# Shaping a Minibinder for Rice Leucine-Rich Repeat Protein 1

The binder covered a broad face of strands and loops on leucine-rich repeat protein 1 from Oryza sativa subsp. indica, where aromatic side chains lay among charged and polar ones.

Target sequence: GANSEGDALSALRRSLRDPGGVLQSWDPTLVNPCTWFHVTCDRDNRVTRLDLGNLNLSGHLVPELGKLDHLQYLELYKNNIQGTIPSELGNLKNLISLDLYKNNISGTIPPTLGKLTSLVFLRLNGNRLTGPIPRELAGISSLKVVDVSSNDLCGTIPTSGPFEHIPLSNFEKNPRLEGPELQGLAVYDTNC

Starting 92-residue minibinder: MSVKALKEFVEEALKEAPPSLKKYVEIFASVVKKLDLDKLSNEAIGTLWGKLNQLRDADNIDQYIAYAEHITYPPELKGFKKDFVEALKKAK

Predicted starting complex, target first:
């Protein structure tokens, strides 16, 4: 359509299953998505919030979400979403909160999430994530809450930057994690 | 998100809150009643909606309180943020 953010959200809608009809207001013939329910825009009609938590949605996330470059809040927690986290989410330079917890998401945590220099909350707990916690996340100085508990992550837990202050409980229930406080000190481990 | 939709959501959340969350939903509702919702921007209404949606089914109240305290609110919600965060902390 005539609005790139509306096109990105329409791609998301096509990739989701919505048995409750919660996305029925997402009409791509409108000039922008700012009247769509669950979508919030700023005064310049740029999308800043997507509030889709606990809405019985399933299906997959889409790379087009990375085009929402004013997005501050991506809230998709407590659904039945599967597939992987698109690396393109790393393009969301204004993102404050990324909440994907309690879904069926698989694959790895993309290292590109380290580009999210405004991120304060990263909650990915209760999924099927594998692979390492990317070191790039330790460079996000604004990060205050990380929760990756209840996944199948491996490797060591970052201990620098914001990770100095993240409670150990937020890494629990990852049987293959080898962090210093969880499993003693492992000198070199890249077996993920 | 409309003012009408937000008002209906607050009423629904008050009626349906599980016992462990009821006092926090009541706090949300009481602080929202101090706002002139018809004067708020769509961004502010969306912010309030998202805050309530996370609250009504929160698994970890401490994380919810941290979230409410440490995120950026639209300027017209500065008073809401102050009152809401303080009341949440007082209630535990």
């Amino acid at each position: 359509g005539a609005n790139s953010e509306g096109d990105a959200l329409s791609a998301l809608r096509r990739s989701l299953r919505d048995p409750g009809g919660v996305l029925q207001s997402w009409d791509p013939t409108l000039v922008n998505p700012c009247t769509w329910f669950h979508v919030t825009c700023d005064r310049d009609n740029r999308v800043t919030r997507l509030d889709l938590g606990n809405l019985n949605l399933s299906g997959h996330l889409v790379p087009e979400l990375g085009k929402l470059d004013h997005l501050q809040y991506l809230e998709l927690y407590k659904n039945n979403i599967q597939g992987t986290i698109p690396s393109e989410l790393g393009n969301l330079k204004n993102l404050i909160s990324l909440d994907l917890y309690k879904n069926n998401i698989s694959g790895t945590i993309p290292p590109t999430l380290g580009k999210l220099t405004s991120l304060v909350f990263l909650r990915l707990n209760g999924n099927r994530l594998t692979g390492p916690i990317p070191r790039e996340l330790a460079g996000i100085s604004s990060l205050k809450v990380v929760d990756v508990s209840s996944n199948d992550l491996c490797g060591t837990i970052p201990t620098s930057g914001p990770f100095e202050h993240i409670p150990l409980s937020n890494f629990e229930k990852n049987p293959r994690l080898e962090g210093p406080e969880l499993q003693g000190l492992a000198v070199y481990d890249t077996n993920c | 998100m409309s003012v009408k939709a937000l008002k209906e959501f607050v009423e629904e959340a008050l009626k349906e809150a599980p016992p462990s969350l009821k006092k926090y939903v009541e706090i949300f509702a009481s602080v929202v009643k101090k706002l002139d919702l018809d004067k708020l921007s769509n961004e502010a209404i969306g912010t309030l909606w998202g805050k309530l949606n996370q609250l009504r089914d929160a698994d970890n109240i401490d994380q919810y309180i941290a979230y409410a305290e440490h995120i950026t609110y639209p300027p017209e919600l500065k008073g809401f943020k102050k009152d809401f965060v303080e009341a949440l902390k007082k209630a535990k």

At the outset, binder helix 1 lay beside target F37, helix 3 ran from target D42 to K78, and helix 4 and the following loop covered target Y73 and F121. Every structure and change in binding described here was computed, not measured. Each design added one substitution to the current lead, the best binder up to that point, and was compared with it.

## Contacts across the binding face

The binder first received D57E, and the predicted outcome was a decline in binding. D57 had hydrogen-bonded to target N54 and, through its backbone, to K78. Glutamate kept both bonds and added a salt bridge to K78, but binder contacts with target F37 and D147 disappeared. The longer side chain may have shifted the binder's seating.

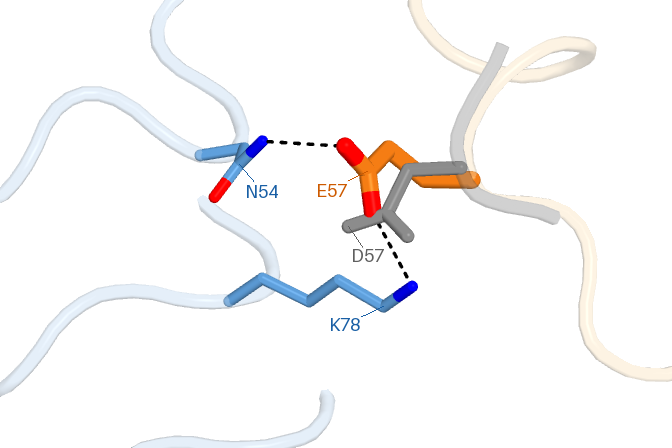
D57E beside target N54 and K78, with the old side chain gray, the new one orange and target residues blue. The close-ups each come from a single predicted structure, whose polar contacts are dashed; the text counts only contacts that most of the models share.

When I71Y was applied, modelled binding weakened greatly. In the loop after helix 4, I71 had nestled against target Y73 and F121. Tyrosine kept the Y73 contact and hydrogen-bonded to target R49 but left F121, suggesting that a compact aliphatic group suited these rings better.

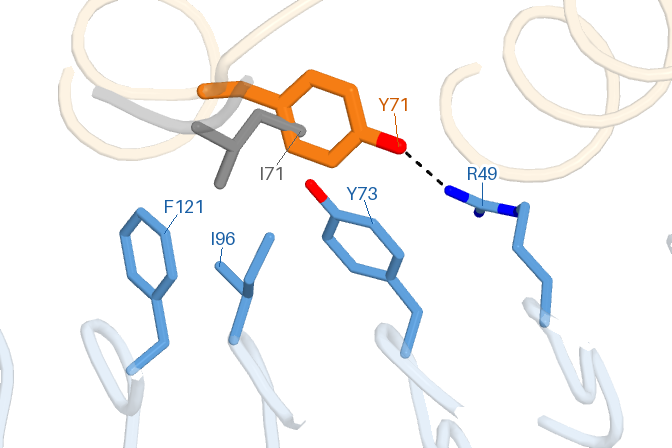
I71Y with target R49, Y73, I96 and F121.

Q63I, modelled in helix 4, appeared to impair binding. Glutamine had donated a hydrogen bond to target D147, whereas isoleucine, lacking a polar tip, leaned on target V145. That hydrophobic contact apparently did not compensate.

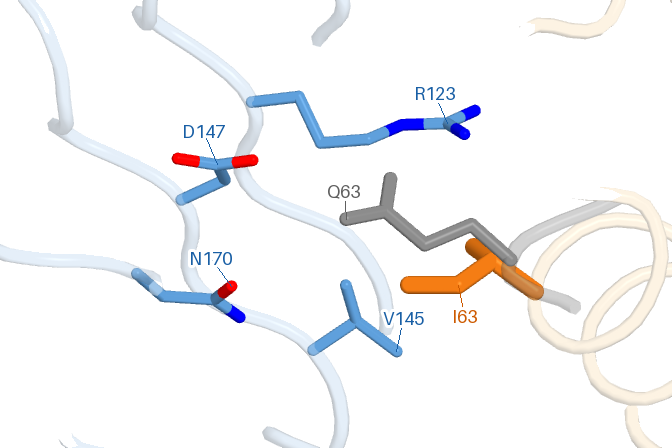
Q63I with target R123, V145, D147 and N170.

A66R, also in helix 4, probably impaired binding, according to the prediction. Alanine and arginine both only grazed target F121, so the added charge found no partner. Elsewhere, contacts came and went, with binder E43 leaving target T40 and D42, but no single cause stood out.

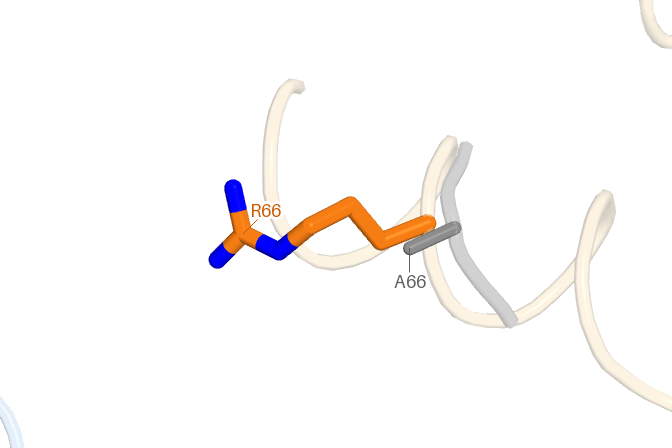
A66R, with no target residue near enough to draw.

With A5F, the binder ranked far below the current lead in predicted binding. A5 in helix 1 had rested against target F37. Phenylalanine made no lasting target contact, and binder M1 lost F37 too, so the ring was probably too large for this site.

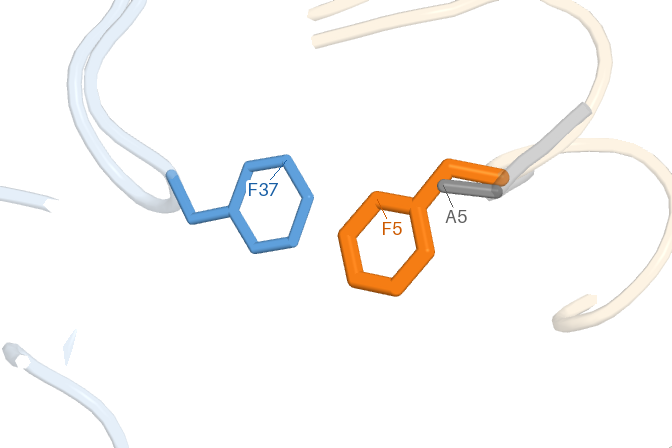
A5F beside target F37.

Computed binding strength for T72I seemed level with the current lead. This loop residue hydrogen-bonded to target Y73 through its backbone, which isoleucine could do too. It also reached target I96, but binder Y67 lost its bond to target E75. The starting design remained the lead.

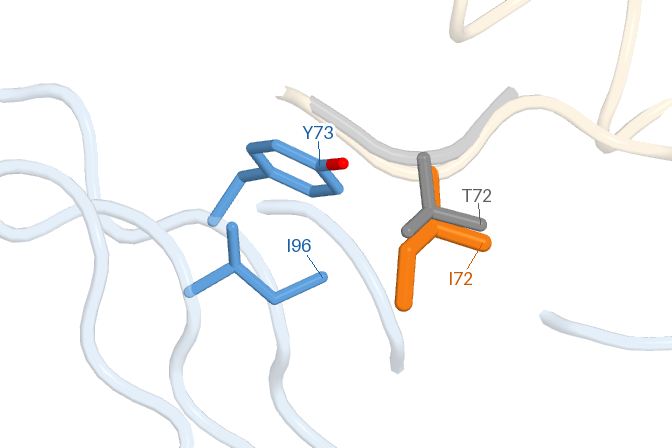
T72I with target Y73 and I96.

## Helices 3 and 4 against the strands and loops

H70F was introduced in helix 4, and the predicted outcome was an improvement. Histidine had touched target F121 and K144. Phenylalanine kept K144, with F121 contact appearing in later models. No new partner explained the gain, though a less polar ring may have suited F121 and the lysine's hydrocarbon stem. H70F was carried forward.

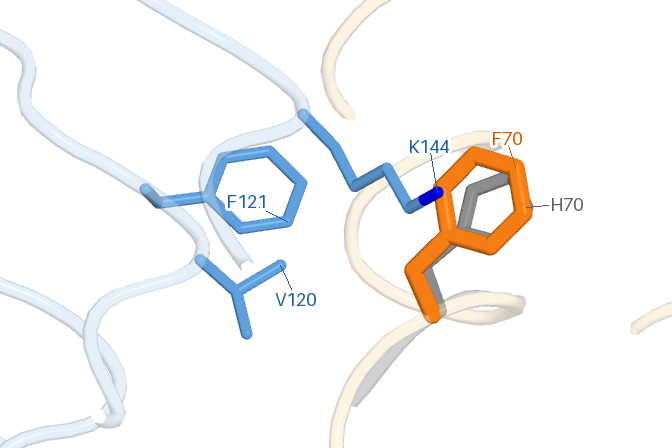
H70F with target V120, F121 and K144.

When G50Q was applied to helix 3, predicted binding fell sharply. Glycine had only skimmed target R49 and D51. Glutamine pressed against both and hydrogen-bonded to R49, yet binder M1 and A5 lost target F37. The absence of a side chain had probably let the helix sit close.

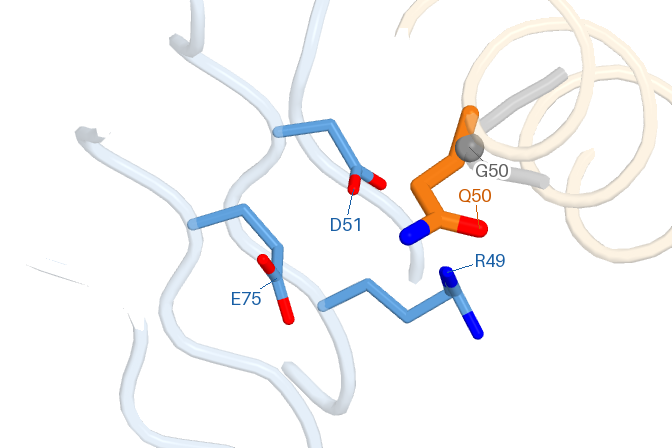
G50Q with target R49, D51 and E75.

Modelling T47Y in helix 3 appeared to leave binding unaffected. Threonine had scarcely reached target R49, while tyrosine lay against target Y73. Lost hydrogen bonds from binder Q54 and Q63 to target E75 and D147 may have offset the added contact.

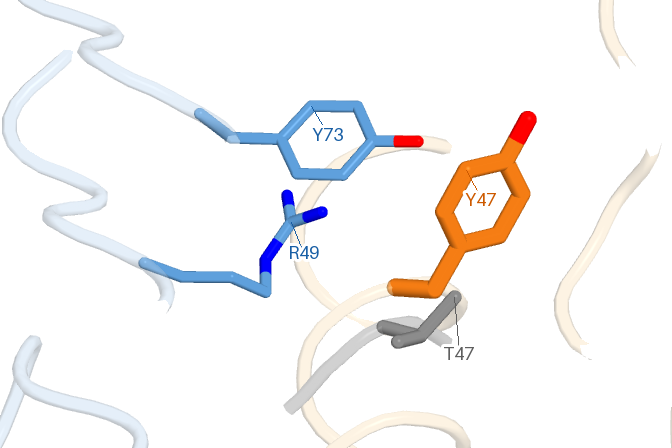
T47Y with target R49 and Y73.

D57S probably improved binding slightly, judging by the model. Serine preserved this helix 3 position's hydrogen bonds to target N54 and K78 and fitted against N54, while binder R56 gained a bond to the N54 backbone. A small polar group seemed to suit these target loops. D57S joined H70F in the current lead.

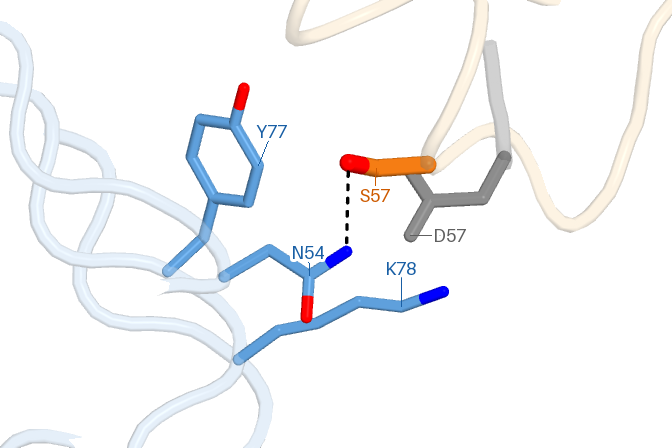
D57S with target N54, Y77 and K78.

With F70D, the design was predicted to rank below the current lead. Aspartate formed a salt bridge with target K144 but gave up the ring's contact with target F121. Together with H70F, this suggested that nonpolar surface mattered more here than charge pairing.

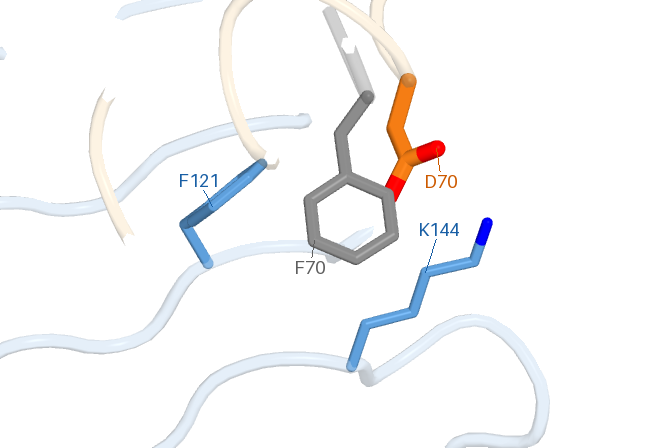
F70D with target F121 and K144.

Expected binding strength for G46W was about equal to the current lead's. Glycine in helix 3 had brushed target T40, R49 and D51, whereas tryptophan reached target F37 and H38. Binder R56 and S57 lost their bonds to target N54, perhaps cancelling any benefit.

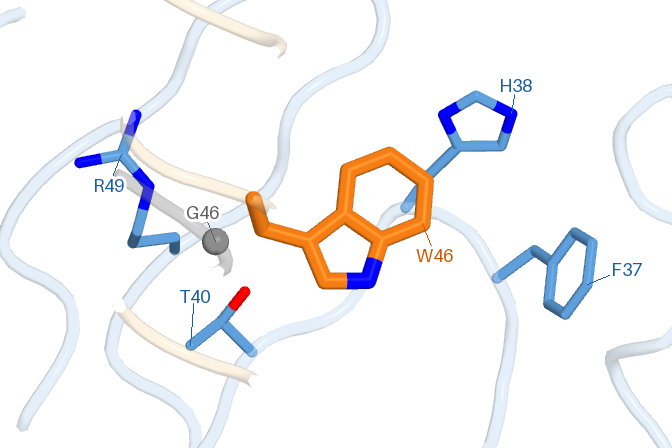
G46W with target F37, H38, T40 and R49.

## Along helix 3

The next substitution was S57G, and the computed result was a decline in binding. Glycine retained the backbone bond to target K78 but lost serine's contacts with target N54. Since glutamate had also fared poorly, the position seemed to favor a side chain both short and able to hydrogen-bond.

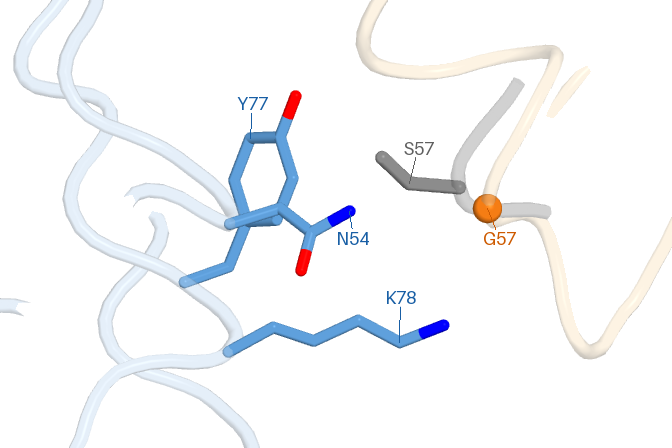
S57G with target N54, Y77 and K78.

When T47F was applied, modelled binding persisted essentially unchanged. Like threonine, phenylalanine made only glancing contact with target R49, and it hardly met target Y73. Neither aromatic side chain tried here offered an advantage.

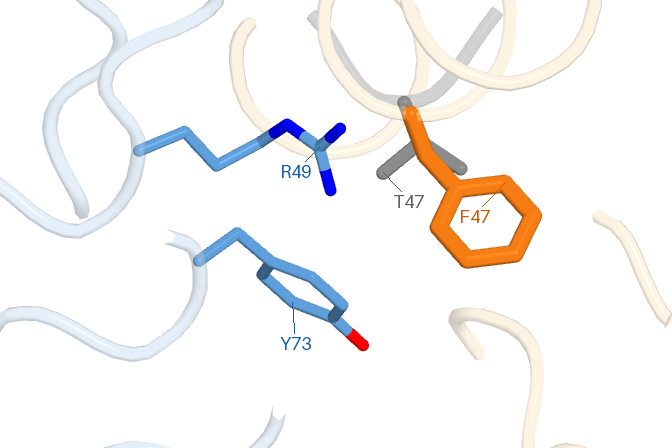
T47F with target R49 and Y73.

N53R, as modelled, appeared to have little effect on binding. Arginine kept asparagine's hydrogen bond to the target G53 backbone and added contact with target L55. A bond from its own backbone to target Y77 stood in for the side-chain bond, which may explain the tolerance.

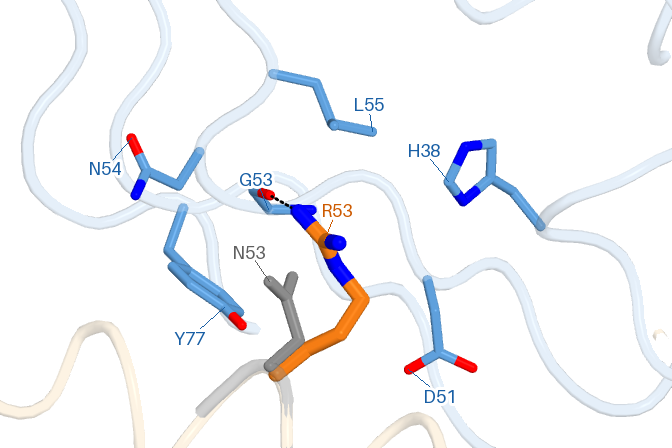
N53R with nearby target residues, including G53, L55 and Y77.

K51L probably gave a slight improvement in predicted binding. Neither lysine nor leucine made sustained target contact, but binder Q54 gained hydrogen bonds to target Y101 and R123, and binder Q63 regained target D147. The effect was presumably indirect, perhaps from leucine steadying helix 3. K51L was carried forward.

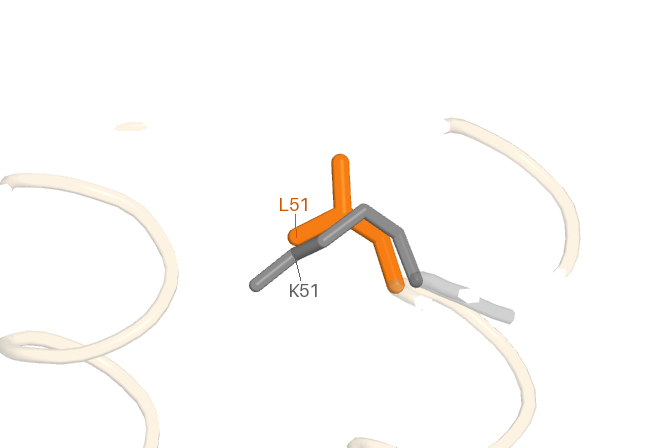
K51L, with no target residue near enough to draw.

With W49F, the binder likely ranked alongside the current lead in computed binding. Both rings lay against target H38 and D51, suggesting that the smaller aromatic group sufficed.

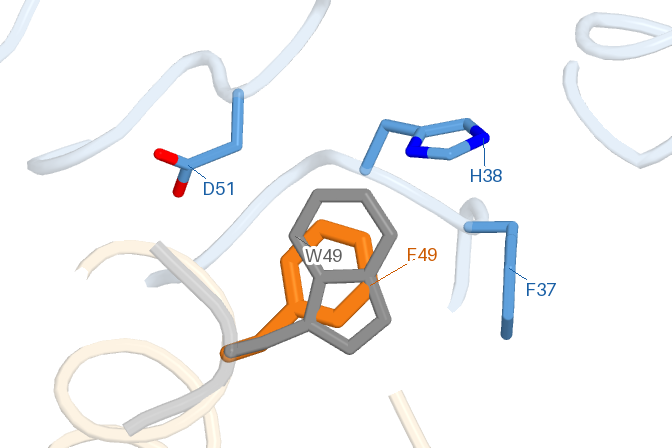
W49F with target F37, H38 and D51.

Predicted binding strength for E43L seemed level with the current lead. Glutamate had rested against target D42, while leucine only grazed target T40, C41 and T48. The original contact between two acidic residues probably contributed little.

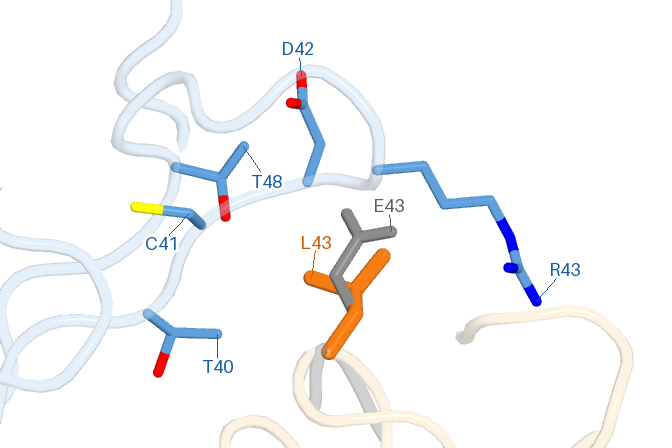
E43L with target T40, C41, D42, R43 and T48.

## The interface as a whole

The best design was K51L+D57S+H70F. Its predicted binding was far better than the starting design's, and its interface was modelled with confidence.

Final sequence: MSVKALKEFVEEALKEAPPSLKKYVEIFASVVKKLDLDKLSNEAIGTLWGLLNQLRSADNIDQYIAYAEFITYPPELKGFKKDFVEALKKAK

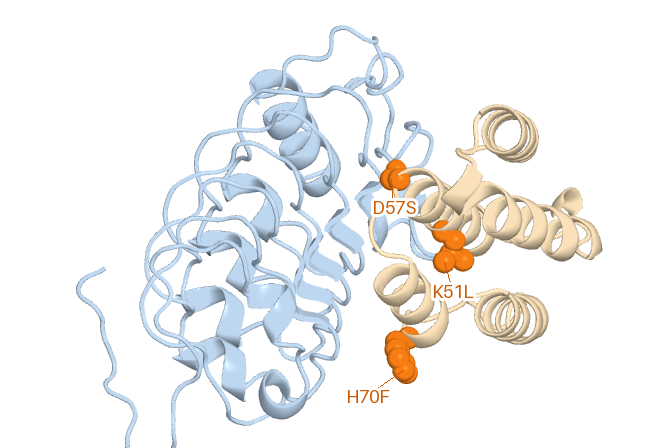
The final complex, with the target pale blue, the binder pale orange and the substituted side chains as orange spheres.

The predictions favored nonpolar groups around target F121 and Y73, with phenylalanine at binder position 70 and isoleucine at 71. Polar sites favored serine at binder position 57 for target N54 and glutamine at 63 for target D147. Leucine at binder position 51 helped slightly without steady contact, and either aromatic residue tried at 49 served. Binder Q54 and Y67 supplied central hydrogen bonds, and D59 paired with target K78 and K102, although these three positions were never varied.

The predictions disfavored bulk at binder positions 5 and 50, arginine at 66, tyrosine at 71, isoleucine at 63, aspartate at 70, and glutamate or glycine at 57. On this surface, they favored preserving the fit across the whole face over adding an isolated hydrogen bond or salt bridge.